A tryptophan sits at one end of this binding site, just past a short loop, and from there a largely nonpolar surface runs along the target's helices. The target is an ESX-1 secretion-associated protein from Tessaracoccus, and the binder is a 63-residue miniprotein with two helices. Every structure and binding outcome here comes from a predictive model, and none from measurement.

Target sequence: MTDFKVNYPELRAASSGFEGLERSAQAQRATLDGVALGQSDFGRIPWLQTRVFEAFTEHTTECRESLRELTEALNTAAEGLAATADSYEDFETAAAEAIDQFFEELR

Starting binder: QSGFSFADIKSFVNSQLLNLRISYAAKTQEIIKMVEENATDDDEEKVEKVLDLLRAIKKAFEV

Modelled complex:
Amino acid sequence: MTDFKVNYPELRAASSGFEGLERSAQAQRATLDGVALGQSDFGRIPWLQTRVFEAFTEHTTECRESLRELTEALNTAAEGLAATADSYEDFETAAAEAIDQFFEELR
Amino acid sequence: QSGFSFADIKSFVNSQLLNLRISYAAKTQEIIKMVEENATDDDEEKVEKVLDLLRAIKKAFEV
């Protein structure tokens, strides 16, 4: 552990950064979806439909799943950072209110 | 060396997105070569249409 410290405004900035990365991953997913090929695109030539279409489908599915998983991870990180920042802000507010209430009761 | 920062995480994620594009384009090129190596004159028109589609896909993912 070095100089890192918890700062909920920095957590919110990081959350926004992950949302930006998520948008980049979504754009890449949209590109992939726009160029996807179906079996009919390969015609009725047996070796195109078996070897080529199957190979194309396999690597396209693999890429689509990798992008989906990355997008979900980025969204989860963004949501988690935002929720963490909210919790620290709420804790800080609650602690300040409890201290104020304590001193009011001493009066 | 110090640990990871949020900036380092962003750089890593951007590298992963770039690597996915490079890998997909390379695998698509491998399929293009498979089609070219197996093509015959009997299937020329349909094979060329498939190659055109595959080349467009590869170009969409090239960096």

Each variant is built on and compared with the reference, the best design so far. All changes are in the binder.

What happens when N38D, in the first helix, is paired with F61L, in the second?

Prediction: The variant is predicted to bind worse. In the reference, Asn38 rests against target Trp47, and Phe61 covers target Thr31 and Leu32. A new charge beside the tryptophan or a smaller nonpolar side chain could each be costly, but the variant's pose is too uncertain to tell.

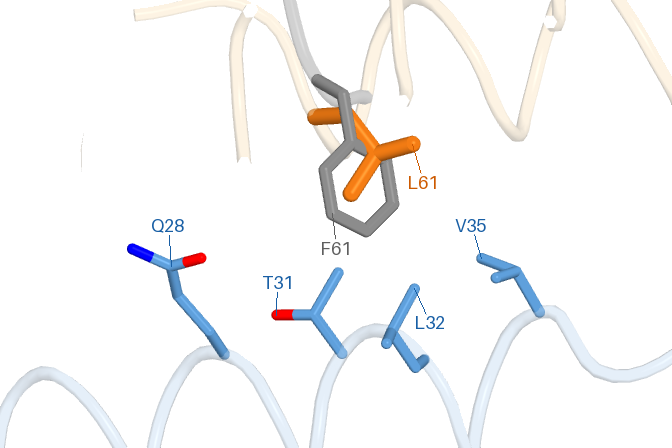
F61L near target Thr31, Leu32 and Val35, with the old side chain gray, the new one orange and target residues blue. Throughout, dashed lines are the polar contacts of just the one model drawn; the text goes by what most predictions agree on, which may be fewer bonds.

How do L20F and I57M, one in each helix, fare together?

Prediction: They are expected to hurt. Binder Leu20 lies against target Ser66 and Leu67, while Ile57 fits among target Val35, Leu37 and Phe56. Both replacements remain nonpolar, so shape may be the problem, although no reliable pose shows it.

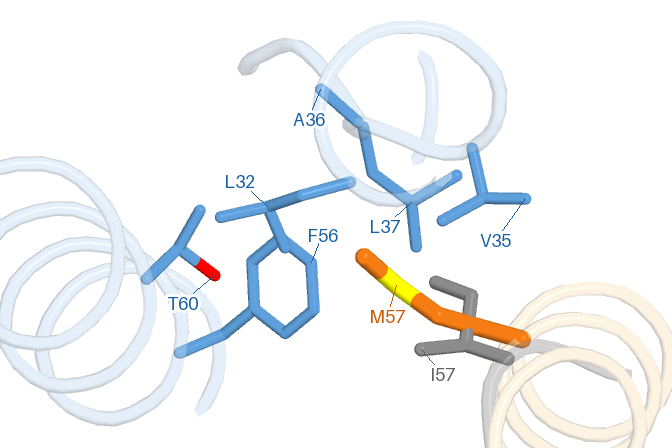
I57M beside target Val35, Leu37 and Phe56.

What if F61L comes with I31K, in the first helix?

Prediction: Predicted affinity is lower. Binder Ile31 normally meets target Ala55, Phe56 and His59, a mostly nonpolar patch where lysine's charge may be hard to accommodate. The model again cannot place the binder with confidence, and F61L may share the responsibility.

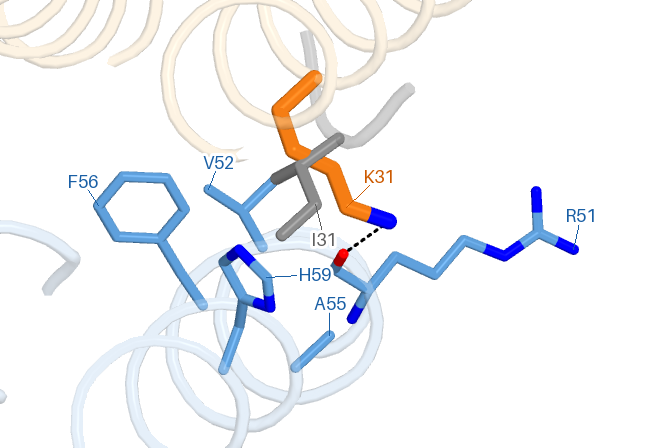
I31K beside target Ala55, Phe56 and His59.

What do T28V, in the first helix, and D43E, early in the second, do?

Prediction: This variant is predicted to bind better and becomes the reference. Binder Thr28 only grazes target His59, and Val28 has no consistent partner. Glu43 keeps the aspartate's contact with target Ile45 and adds a hydrogen bond to Trp47. Its extra methylene plausibly supplies the reach, though the two changes are not tested apart.

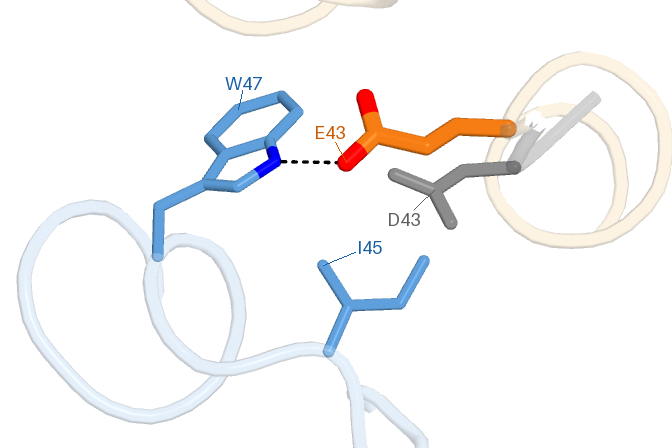
D43E with target Ile45 and Trp47.

How does the new reference respond to Y24R and I31E, both in the first helix?

Prediction: Predicted affinity is far lower. Binder Tyr24 nestles among target Leu32, His59, Thr60 and Cys63 and hydrogen-bonds to Thr60, with Ile31 covering the neighboring patch. Putting charges at both central positions probably disrupts this close fit, but the variant has no dependable pose to inspect.

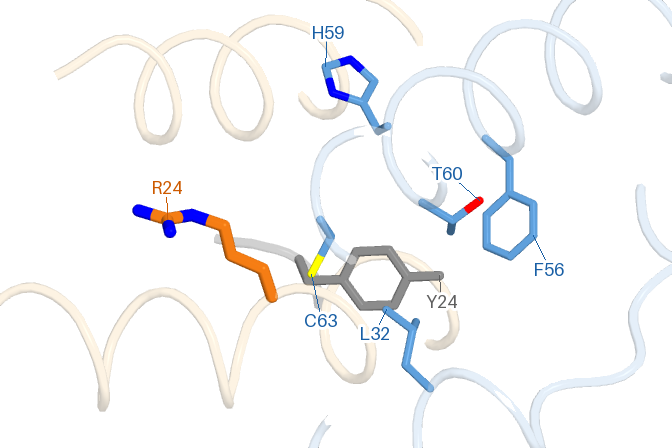
Y24R among target Leu32, His59, Thr60 and Cys63.

What follows from K46I and V47A, neighbors in the second helix?

Prediction: The pair is expected to hurt. Ile46 touches target Ile45 just as lysine does, while Ala47 gives up valine's faint contacts with target Ile45, Trp47 and Leu48. Elsewhere, binder Leu53 gains target Asp41, but Ile31 loses target His59 and Val35 loses target Leu48. The smaller alanine may loosen the packing between the binder's helices.

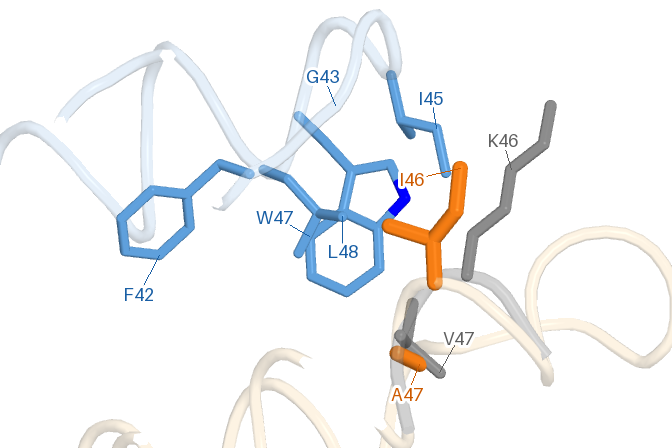
K46I and V47A near target Ile45, Trp47 and Leu48.

What about L20I, in the first helix, with K46E?

Prediction: Predicted affinity is higher, and both changes are carried forward. Ile20 retains leucine's partners, target Ser66 and Leu67. Glu46 keeps target Ile45, adds Gly43 and hydrogen-bonds to the backbone of Arg44, while binder Leu53 trades target Leu37 for Asp41. A carboxylate can accept a bond from a backbone NH, which lysine cannot, so it may suit this loop, though Ile20 could also contribute.

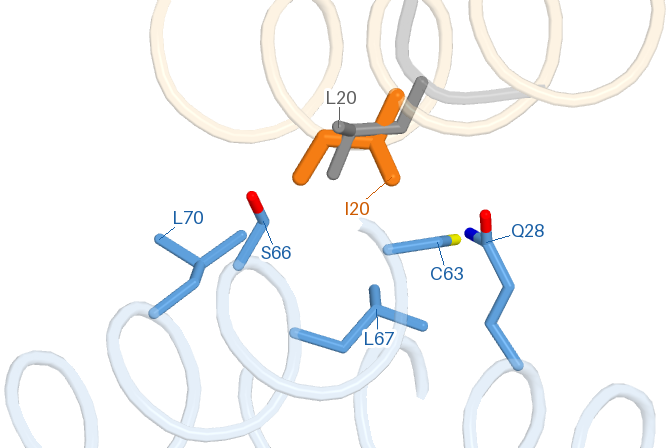
L20I beside target Ser66, Leu67 and Leu70.

What is the effect of E43K and I57F, both in the second helix?

Prediction: The variant is predicted to bind far worse. Lys43 loses the glutamate's hold on target Ile45 and Trp47, including the hydrogen bond. Phe57 keeps isoleucine's partners, target Val35, Leu37 and Phe56, and binder Leu54 gains target Phe42. The lost bond is the more visible explanation, but crowding by the new ring cannot be excluded.

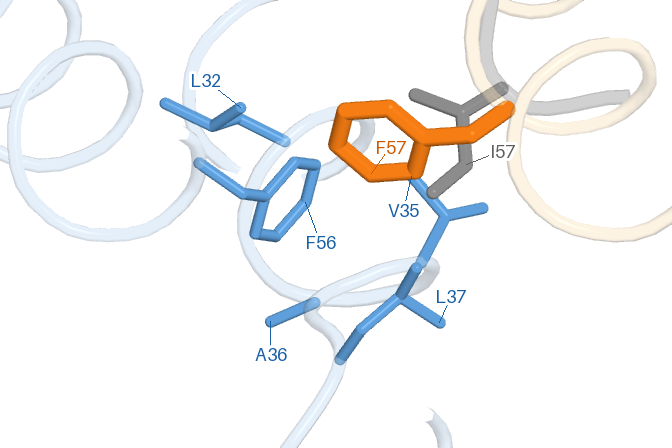
I57F among target Val35, Leu37 and Phe56.

How do K27L, in the first helix, and A39Y, in the connecting loop, compare?

Prediction: Predicted affinity is about the same, and the reference stays. Leu27 meets target His59 as lysine does, and Tyr39 leans on target Trp47, which alanine only brushes. However, binder Glu43 no longer packs against Trp47, and Val50 loses target Leu48, so gains and losses may cancel.

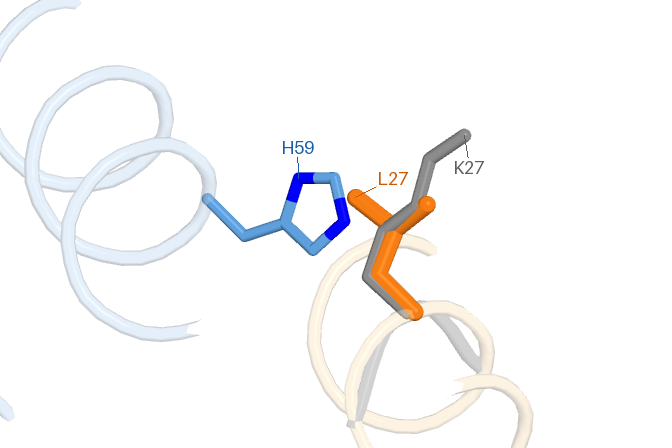
K27L next to target His59.

What if K27T is combined with E43L?

Prediction: These changes are expected to hurt. Thr27 still touches target His59. Leu43 keeps target Ile45 but loses Trp47, and its side chain cannot hydrogen-bond. Binder Ile31 also slips from target His59, and Leu53 from target Asp41. As with lysine, the result is consistent with position 43 needing an acceptor.

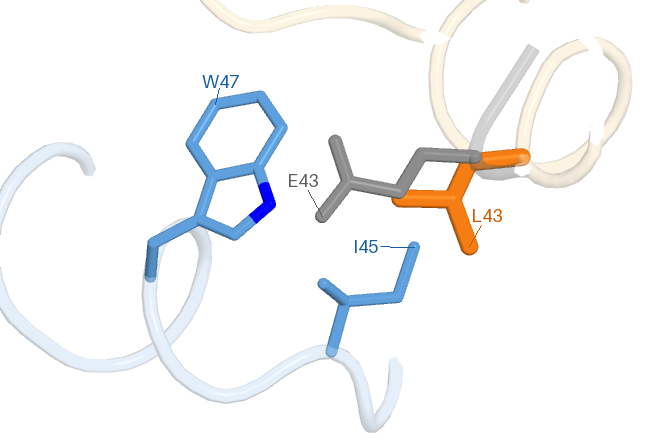
E43L with target Ile45 and Trp47.

Where do I9Y and Y24Q, both in the first helix, lead?

Prediction: Predicted affinity falls a long way. Tyr9 keeps isoleucine's contact with target Phe18, but Gln24 retains only target Cys63, losing Leu32, His59 and Thr60 along with the hydrogen bond. Nearby contacts rearrange: binder Ser23 makes a backbone hydrogen bond with target His59, while Ile31 leaves that histidine. Glutamine probably cannot fill the space the ring occupies, though Tyr9 may add to the cost.

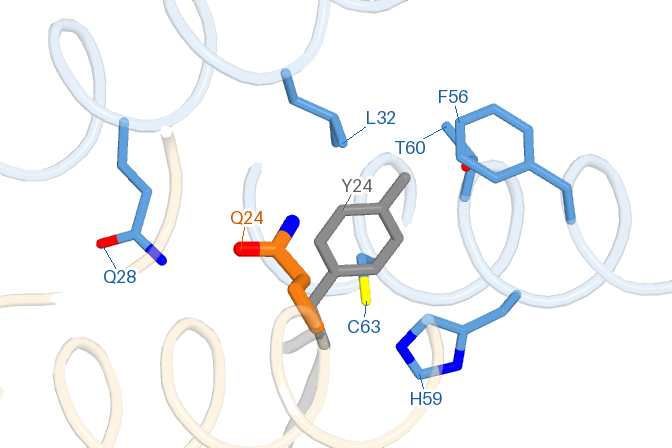
Y24Q among target Leu32, His59, Thr60 and Cys63.

What comes of K27Y and V35I, two turns apart in the first helix?

Prediction: The variant is predicted to bind worse. Tyr27 keeps target His59 and reaches Ala55, hydrogen-bonding to its backbone. Ile35 has the same partners as valine, target Trp47, Leu48 and Val52. Yet binder Ile31 loses target Ala55 and His59, and Ile20 loses target Ser66. The added bulk may displace existing packing that is worth more than the new bond.

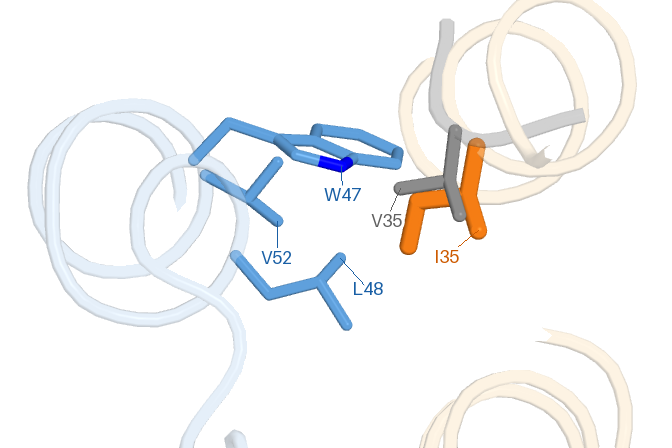
V35I beside target Trp47, Leu48 and Val52.

What do K10S, in the first helix, and F61Y do together?

Prediction: Predicted affinity is lower. Lysine's long chain lies on target Leu21, which Ser10 scarcely reaches. Tyr61 keeps target Thr31 and Leu32 and hydrogen-bonds to the Leu32 backbone, but loses target Val35, while binder Leu53 regains target Leu37. The new bond apparently does not make up for thinner nonpolar contact.

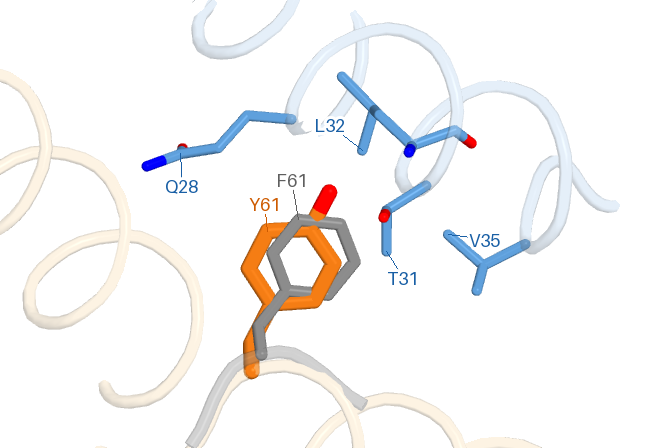
F61Y near target Thr31, Leu32 and Val35.

How do M34Y, late in the first helix, and A60K, late in the second, fare?

Prediction: They are expected to help, and this variant becomes the reference. Binder Met34 touches target Val52. Tyr34 keeps that contact, adds target Trp47 and hydrogen-bonds to Arg51, as suits a ring with a polar tip. Lys60 just skims target Val35, where alanine has no lasting contact. Tyrosine seems the likelier contributor, but it is not tested alone.

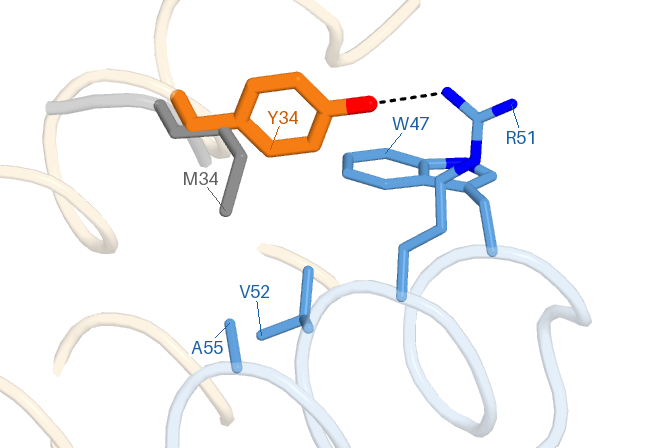
M34Y among target Trp47, Arg51 and Val52.

What happens with Q1L, at the N-terminus, and L54A, in the second helix?

Prediction: This variant is predicted to bind worse. Neither residue at position 1 engages the target. Ala54 still touches target Phe56, as leucine does, and binder Val28 now reaches it too. The contacts do not explain the decline, though alanine may leave a gap.

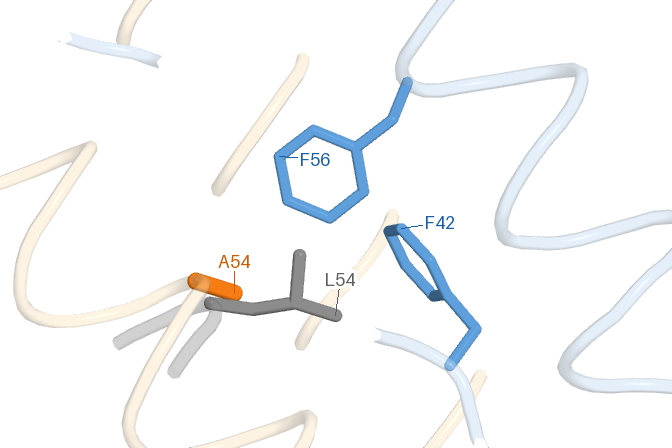
L54A near target Phe42 and Phe56.

What about I9V and R21S, both in the first helix?

Prediction: Predicted affinity is essentially unchanged, so neither change is kept. Val9 preserves isoleucine's contact with target Phe18, while Ser21 hardly meets target Gln28, which arginine lies against. Both positions seem to tolerate these shorter side chains.

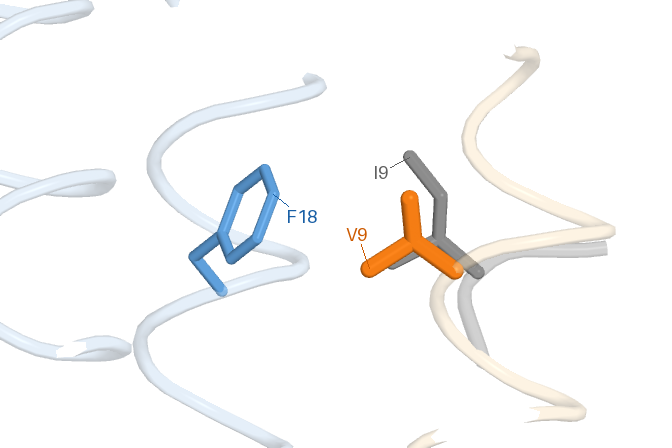
I9V next to target Phe18.

The best design overall carries L20I, T28V, M34Y, D43E, K46E and A60K. It is predicted to bind far better than the start, with a confidently modelled interface.

Final binder: QSGFSFADIKSFVNSQLLNIRISYAAKVQEIIKYVEENATDDEEEEVEKVLDLLRAIKKKFEV

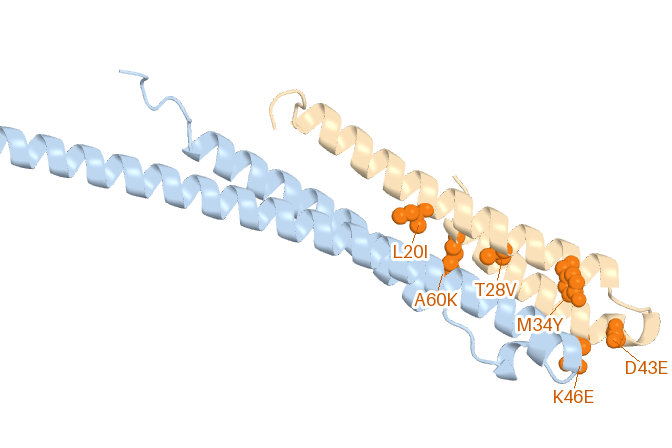
The final complex, with the target pale blue, the binder pale orange and side chains that differ from the start as orange spheres.

The predictions favor a nonpolar core with well-placed polar groups, bearing in mind that every change is tested in a pair. At the center, the binder does best with tyrosine at 24, against target Leu32, His59, Thr60 and Cys63, and with Ile31, Leu54 and Ile57 around target Phe56. Binder Phe61 covers target Thr31, Leu32 and Val35, and a branched aliphatic residue at 20 suits target Ser66 and Leu67. Binder Phe6, Val13 and Leu17 extend the nonpolar face, although no variant alters them.

Around target Trp47, the predictions favor side chains that both pack and hydrogen-bond: Tyr34 toward target Arg51, Glu43 toward the tryptophan itself, and Glu46 toward the loop backbone. Binder positions 9 and 21 appear more forgiving. The changes to avoid appear to be charges at 24 or 31, loss of the ring at 24 or the acceptor at 43, shrinking 54 to alanine, and new hydrogen bonds that come at the expense of existing nonpolar contacts.